# Nanobody mutants against an HTH hxlR-type domain-containing protein

Target, an HTH hxlR-type domain-containing protein: MRAGQRDAGREELRCAGALVRVFEILGKRWNGVILATLKSGPASFSEVARSVAGISDSVLSDRLSELVRVGLVIRTVVDARPPAVSYGLTPAGDALVLVLDELAGWADEHLPDA

Starting nanobody, numbered sequentially along the chain: EVQLVESGGGLVQAGGSLRLSCAASGFLSDDANYGWYRQAPGKQRVVVASISSDGYALYANSVKGRFTISRDNAKNTVYLQMNSLKPEDTAVYYCARLDKIGGIHYASWGQGTQVTVSS

Co-folded model of the target and the binder:
């Protein structure tokens, strides 16, 4: 195998590794819808729960915590009485949602309607 | 400790064009993305475009085909070329820079520049 082919193969393996990482997040049920819900701006837990049909509160709590940990969502305590919590997209989350918009557009063009 | 300064905003008639600039200074990593955001009065700040460290650009559907984000890494500057402007584009435009250091993301924001599109 030539050195250039090995280098190209290593580049392809690094790209596949990045895709694995992104689909570990997007492949979980609800994560894409949660991110899409936050696209319009910050929301409370109950606002997200109402927007994501069929998700339980315990699962939503786990998913939001994971999205915060990986840096796609930010949890903010709002100055209120009692204190309220708001969830919003980070700049990394905003960029990912733009990628998802591109993917949806590609799907509309190339995949059959459901 | 990153500073972002936007410029290039102003008043323009519908159908017109503006070019926004955002100059970054301070402690800048090599692995950074930029975004342009806008906030209309009484509304939430929303992303309109992003560009990766490698120059890959993405756009909100509302601005595709009209806006172009670009970057000049030598000047640490990101641009937003806005063509075919509509009154709905009226907002304060903010630049954001996302630095990735050791797997942690650090966000910096500019103070914003006003864009007003009259009909």
């Amino acid at each position: 195998m030539r050195a250039g082919q090995r280098d190209a193969g290593r580049e392809e393996l690094r790209c596949a590794g990045a895709l694995v990482r992104v689909f570990e997040i997007l492949g979980k049920r609800w994560n894409g819808v949660i991110l899409a819900t936050l696209k319009s701006g910050p929301a409370s837990f109950s606002e997200v729960a109402r927007s994501v049909a069929g998700i339980s509160d315990s699962v939503l709590s786990d998913r939001l915590s994971e999205l915060v940990r990986v840096g796609l969502v930010i949890r903010t305590v709002v100055d209120a009485r009692p204190p309220a919590v708001s969830y919003g997209l980070t700049p990394a989350g905003d960029a990912l949602v733009l990628v998802l918009d591109e993917l949806a557009g590609w799907a509309d063009e190339h995949l059959p309607d459901a | 400790e990153v500073q972002l300064v936007e410029s290039g905003g102003g008043l323009v008639q519908a159908g017109g064009s503006l070019r926004l600039s955002c100059a970054a200074s301070g402690f800048l990593s090599d692995d950074a993305n930029y975004g342009w955001y806008r906030q209309a009065p009484g509304k939430q700040r929303v992303v309109v475009a992003s560009i990766s460290s490698d120059g890959y650009a993405l756009y909100a559907n509302s601005v595709k085909g009209r806006f172009t984000i670009s970057r000049d890494n030598a000047k640490n500057t990101v641009y937003l070329q806005m063509n075919s402007l509509k009154p709905e584009d009226t907002a304060v435009y903010y630049c954001a820079r996302l630095d990735k250091i050791g797997g942690i993301h650090y966000a910096s924001w500019g103070q914003g520049t006003q864009v007003t599109v009259s009909s």

All structures and binding effects here are predicted by computation, and none is measured.

1. The binder takes L58→N in CDR2 and L98→T in CDR3. Its L58 rests against target L98, V99 and E102, and its own L98 against target P91 and A92. As far as predicted binding goes, the pair is about neutral. The mutant cannot be placed reliably, so its tolerance of two polar replacements is unexplained. The starting nanobody remains the working design.

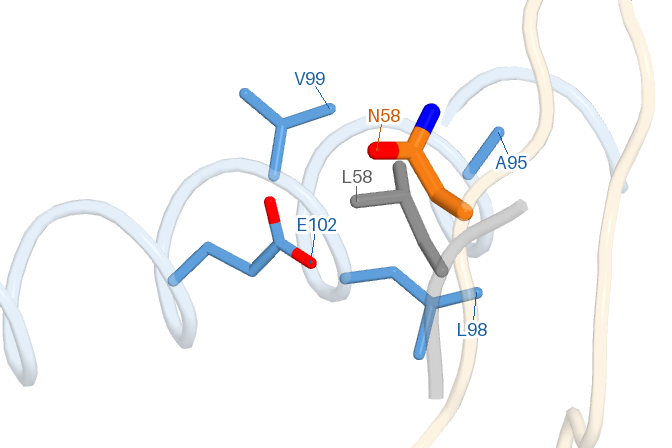
Binder L58→N beside target A95, L98, V99 and E102, with the old side chain gray, the new one orange and target residues blue. These views use one predicted model apiece and draw its polar contacts as dashes; the text goes by what most predictions agree on, which may be fewer bonds.

2. S50→G and Y59→R alter CDR2, where S50 grazes target A95 and L98, and Y59 grazes target L98 and E102. When they are introduced, the modelled complex is weaker. Its geometry is uncertain, but glycine may loosen the strand, or arginine may suit the partly nonpolar surface poorly.

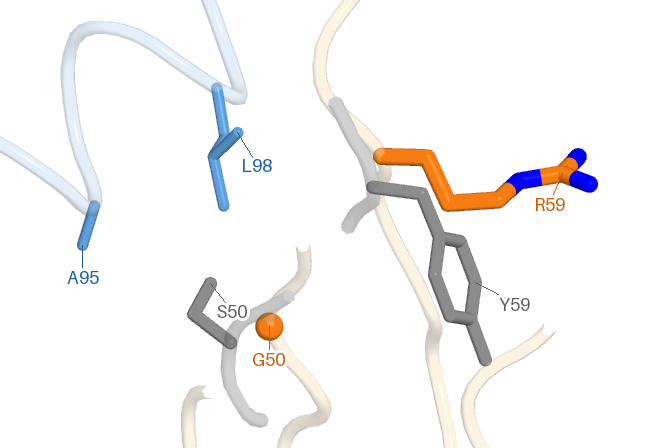
Binder Y59→R and S50→G with target A95 and L98.

3. S50→D and L58→I change the light contact with target A95 and L98 and the fuller one with target L98, V99 and E102. This mutant is expected to lose affinity. No dependable structure emerges, though burying a carboxylate against nonpolar residues could be costly.

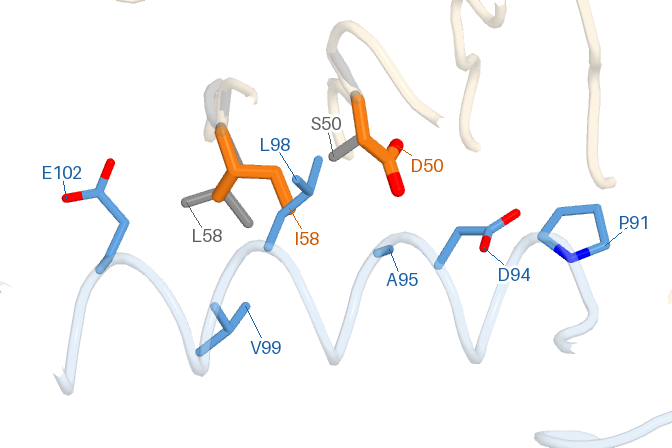
Binder L58→I and S50→D, overlaid on the earlier pose, with target P91, D94, A95, L98, V99 and E102.

4. L58→F and L98→F enlarge the binder leucines that meet target L98, V99 and E102, and target P91 and A92, respectively. With the binder so modified, its predicted affinity falls. The new contacts are unresolved, and the rigid rings may be too bulky.

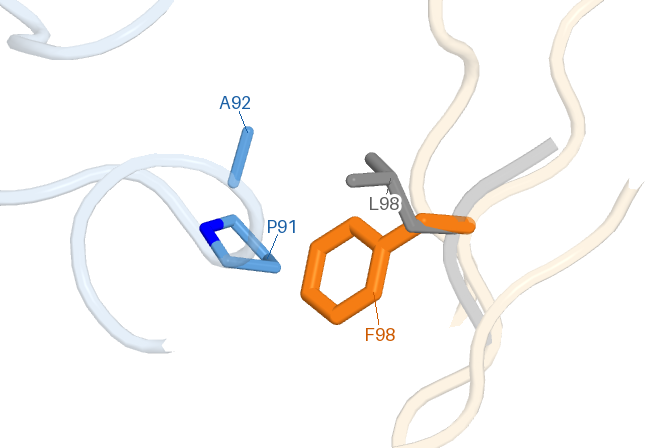
Binder L98→F, overlaid on the earlier pose, with target P91 and A92.

5. S50→L replaces the serine skimming target A95 and L98, and A107→W the CDR3 alanine against target P91. Judged against the working design, the computed hold is neither firmer nor looser, and neither mutation is kept. Binder L50 now sits against target A95 and L98, while W107 still meets target P91. Both sites seem to accept bulk without a net benefit.

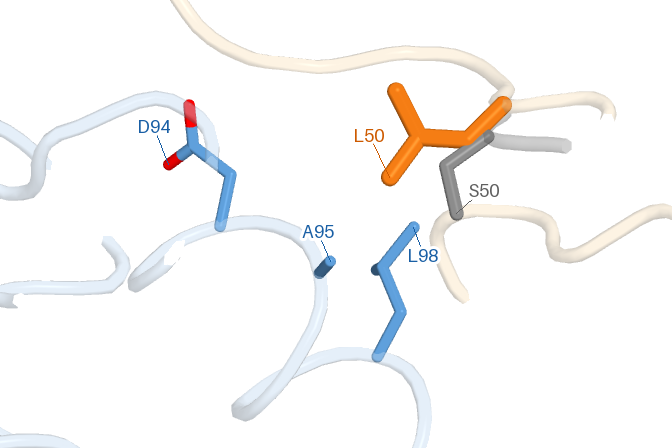
Binder S50→L with target D94, A95 and L98.

6. N33→V changes a CDR1 residue with no lasting target contact, and L58→V shortens the leucine on target L98, V99 and E102. For predicted binding, the pair is strongly beneficial, and this mutant becomes the working design. Binder V33 meets target P91, V58 lies against target A95, L98 and V99, and H105 gains contact with target V70. Compact nonpolar side chains probably fit this helix well, though the two contributions cannot be separated.

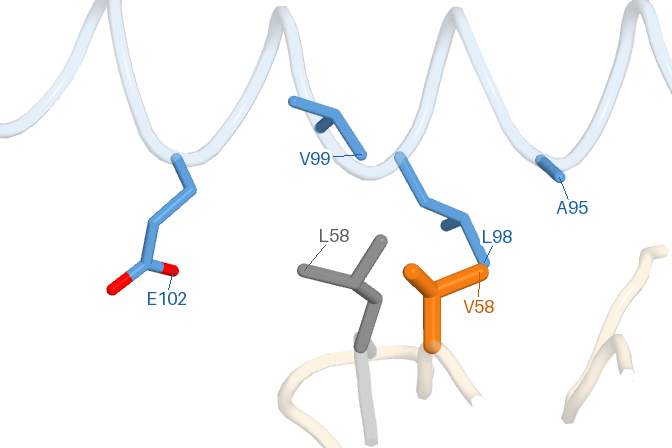
Binder L58→V with target A95, L98, V99 and E102.

7. L98→V and G103→R alter CDR3, where L98 now touches target T90 and P91 and G103 has no regular partner. With both introduced, the predicted complex is much weaker. No trustworthy placement results. Valine may fall short of the target, or losing glycine may distort the loop.

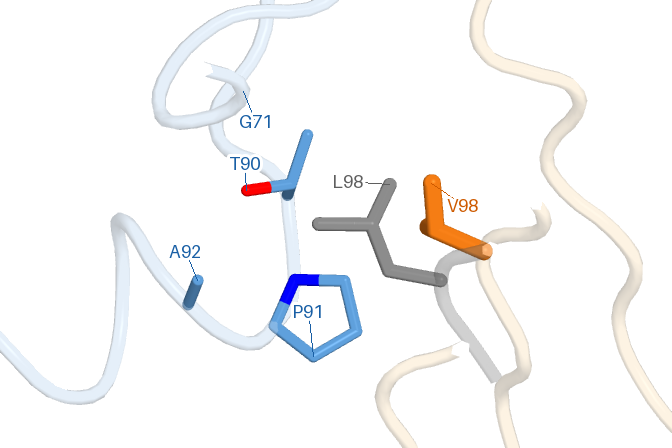
Binder L98→V with target G71, T90, P91 and A92.

8. V33→N reverts the valine on target P91. H105→Y replaces a CDR3 histidine that hydrogen-bonds to the backbone of target R69 and lies against target V70 and G71. The mutant is predicted to lose much of its affinity. Its contacts are uncertain, but a polar amide is plausibly a poor partner for the proline ring.

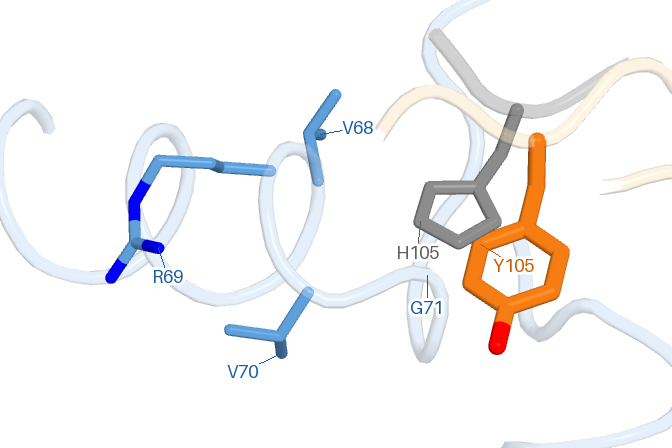
Binder H105→Y, overlaid on the earlier pose, with target V68, R69, V70 and G71.

9. Y59→L and H105→S replace a tyrosine brushing target L98 and the histidine on target R69, V70 and G71. Through these mutations, computed affinity falls sharply. The binder's position is unclear, and serine may be too short to reach the histidine's partners.

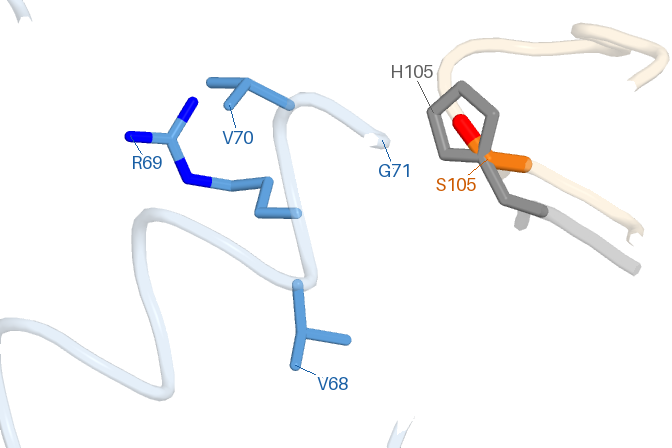
Binder H105→S with target V68, R69, V70 and G71.

10. V33→T and S50→G change residues resting on target P91 and A95, respectively. Compared with the working design, the modelled hold is far looser. Binder T33 still meets target P91, but G50 has no persistent contact. The cost could come from the missing serine side chain, a hydroxyl beside the proline, or both.

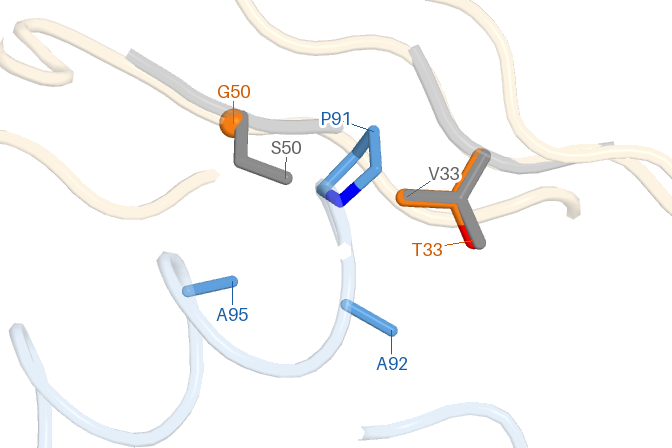
Binder V33→T and S50→G with target P91, A92 and A95.

11. S50→D replaces the serine on target A95, and V58→Y the valine on target A95, L98 and V99. In terms of predicted binding, the pair is highly detrimental. No arrangement is convincing, but charge and a large ring may both fit this close, nonpolar patch badly.

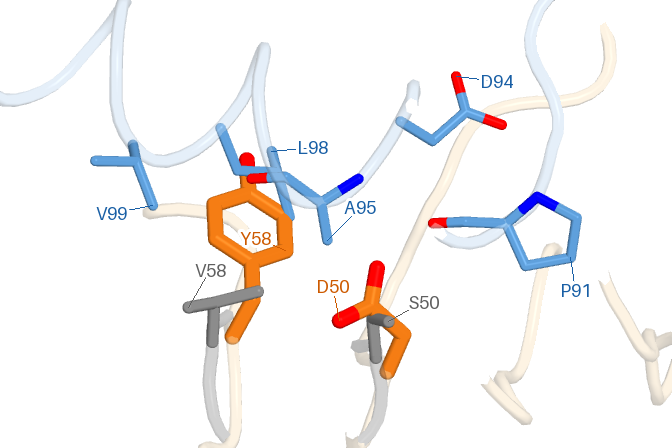
Binder V58→Y and S50→D, overlaid on the earlier pose, with target P91, D94, A95, L98 and V99.

12. V33→Y and H105→Y put tyrosines in place of the valine on target P91 and the histidine on target R69, V70 and G71. When they are introduced, the computed complex is far weaker. Crowding near target P91 is a possible cause, with no reliable structure to confirm it.

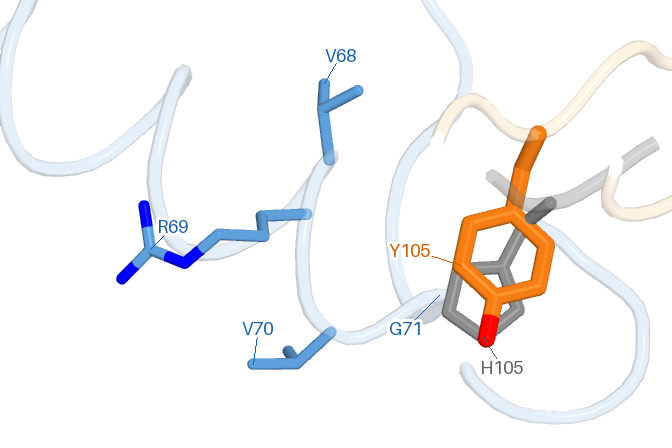
Binder H105→Y with target V68, R69, V70 and G71.

13. D31→N changes a CDR1 residue without a stable target partner, while H105→Y again replaces the histidine bonded to target R69. This mutant is expected to lose affinity. Binder N31 stays uninvolved, and Y105 still touches target V70 and G71 but bonds to the backbone of V70 instead, perhaps less favorably. The larger losses in mutants 8 and 12 suggest that replacing binder V33 carries its own cost.

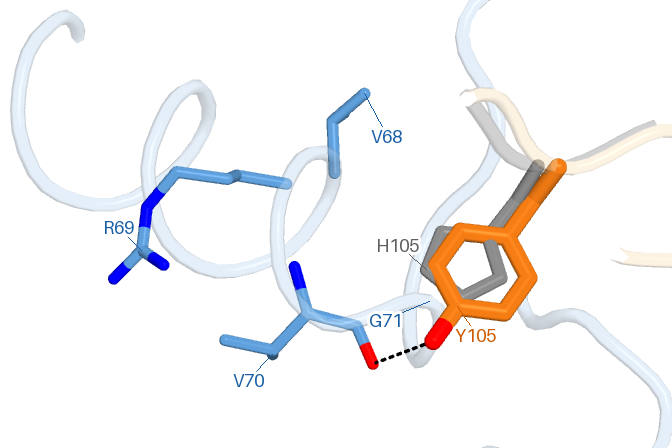
Binder H105→Y beside target V68, R69, V70 and G71.

14. Y34→H changes a CDR1 tyrosine grazing target P91, and L98→V the binder leucine on target T90 and P91. With these modifications, predicted affinity drops steeply. The contacts cannot be assigned. The shared mutation with mutant 7 casts suspicion on L98→V, but neither mutant isolates it.

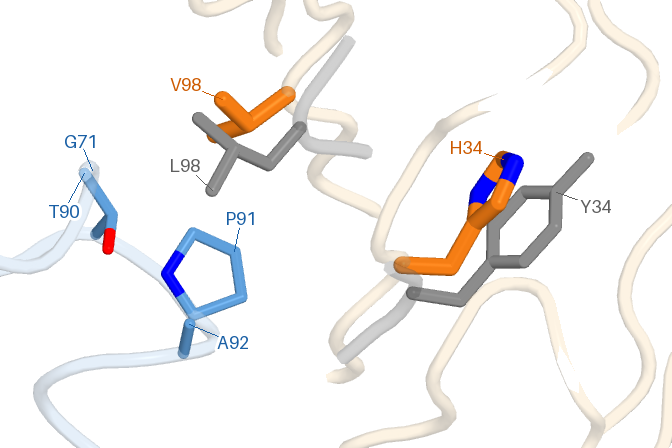
Binder L98→V and Y34→H with target G71, T90, P91 and A92.

15. G35→M extends a CDR1 glycine just reaching target P91, and H105→R replaces the histidine on target R69, V70 and G71. Against the working design, the predicted hold is about as firm, and neither mutation is kept. The binder shifts, with M35 meeting target P91, D94 and A95 and R105 finding no lasting partner. Binder V33 leaves target P91, and S50 and V58 leave target A95. Methionine's new contacts may offset these losses.

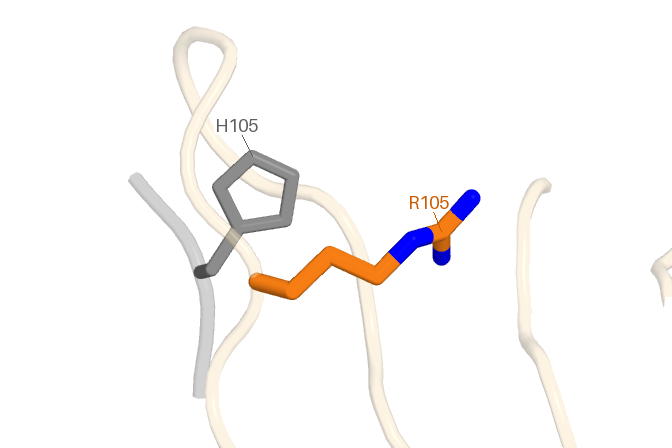
Binder H105→R, with the old binder overlaid on the new pose and no target residue near enough to draw.

16. D54→S in CDR2 and G102→D in CDR3 change residues that make no consistent target contact. As far as predicted binding goes, the pair is beneficial, and both join the working design. Neither new residue engages the target, but binder S50 gains a hydrogen bond to the backbone of target P91, and A107 meets target I74. The effect is presumably indirect, perhaps through loop shape.

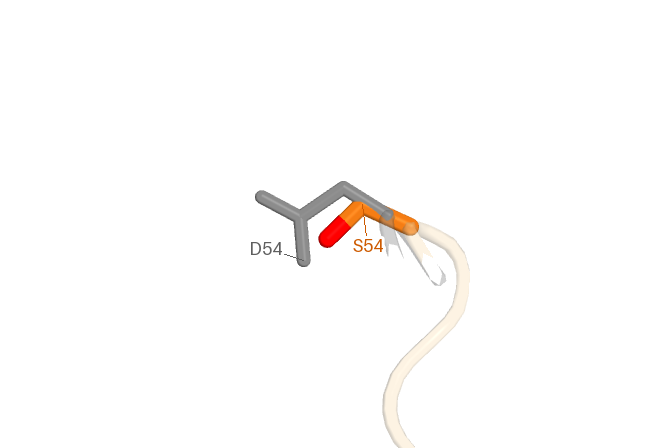
Binder D54→S, with no target residue near enough to draw.

17. V33→W enlarges the valine on target P91, and Y106→F removes the hydroxyl from a CDR3 tyrosine brushing target I74. The mutant is predicted to lose affinity heavily. The binder moves, and neither new residue holds a target contact. Binder S50 loses target P91 and A95, while binder L98 trades target T90 for A92. Tryptophan is probably too large for the valine's place.

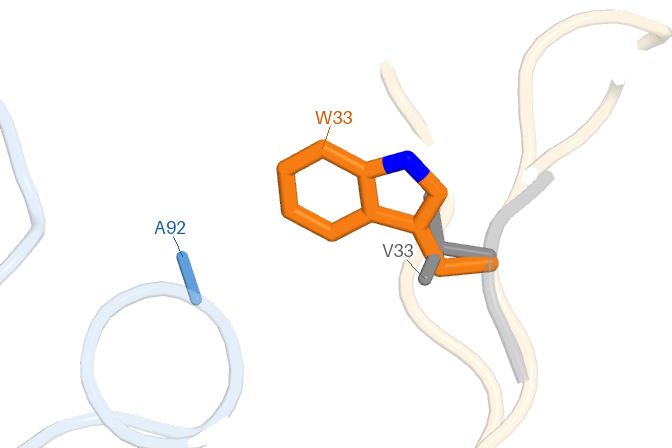
Binder V33→W with target A92, the old binder overlaid on the new pose.

The best design is mutant 16, carrying N33→V, D54→S, L58→V and G102→D. It is predicted to bind far better than the starting nanobody, with moderate confidence in the modelled interface.

Final sequence: EVQLVESGGGLVQAGGSLRLSCAASGFLSDDAVYGWYRQAPGKQRVVVASISSSGYAVYANSVKGRFTISRDNAKNTVYLQMNSLKPEDTAVYYCARLDKIDGIHYASWGQGTQVTVSS

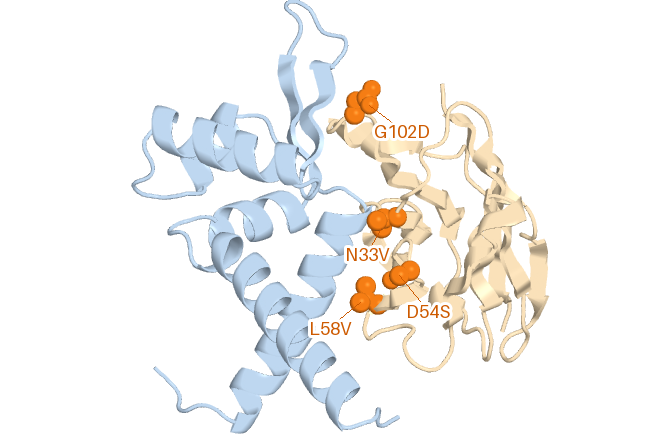
The whole final complex, with the target pale blue, the binder pale orange and side chains that differ from the start as orange spheres.

The predictions favor compact side chains along the target helix from P91 to E102. These are valine at binder 33 against target P91, valine at 58 against target A95 and L98, and serine at 50, touching target A95 and bonding to the backbone of P91. In CDR3, they favor leucine at 98 on target T90 and P91, histidine at 105 on target V70 and G71, and alanine at 107 on target I74. Binder S54 and D102 appear to help together from outside the interface.

The framework supplies further modelled contacts that no mutant tests. Binder Y37 hydrogen-bonds to target D94 and Q44 to the backbone of target S40, V47 rests on target D94 and L98, and K64 forms a salt bridge with target E102.

On the evidence of paired mutations, the predictions disfavor aromatic rings at binder 33 and 58, polar residues at 33, glycine or aspartate at 50, valine or phenylalanine at 98, and tyrosine or serine at 105.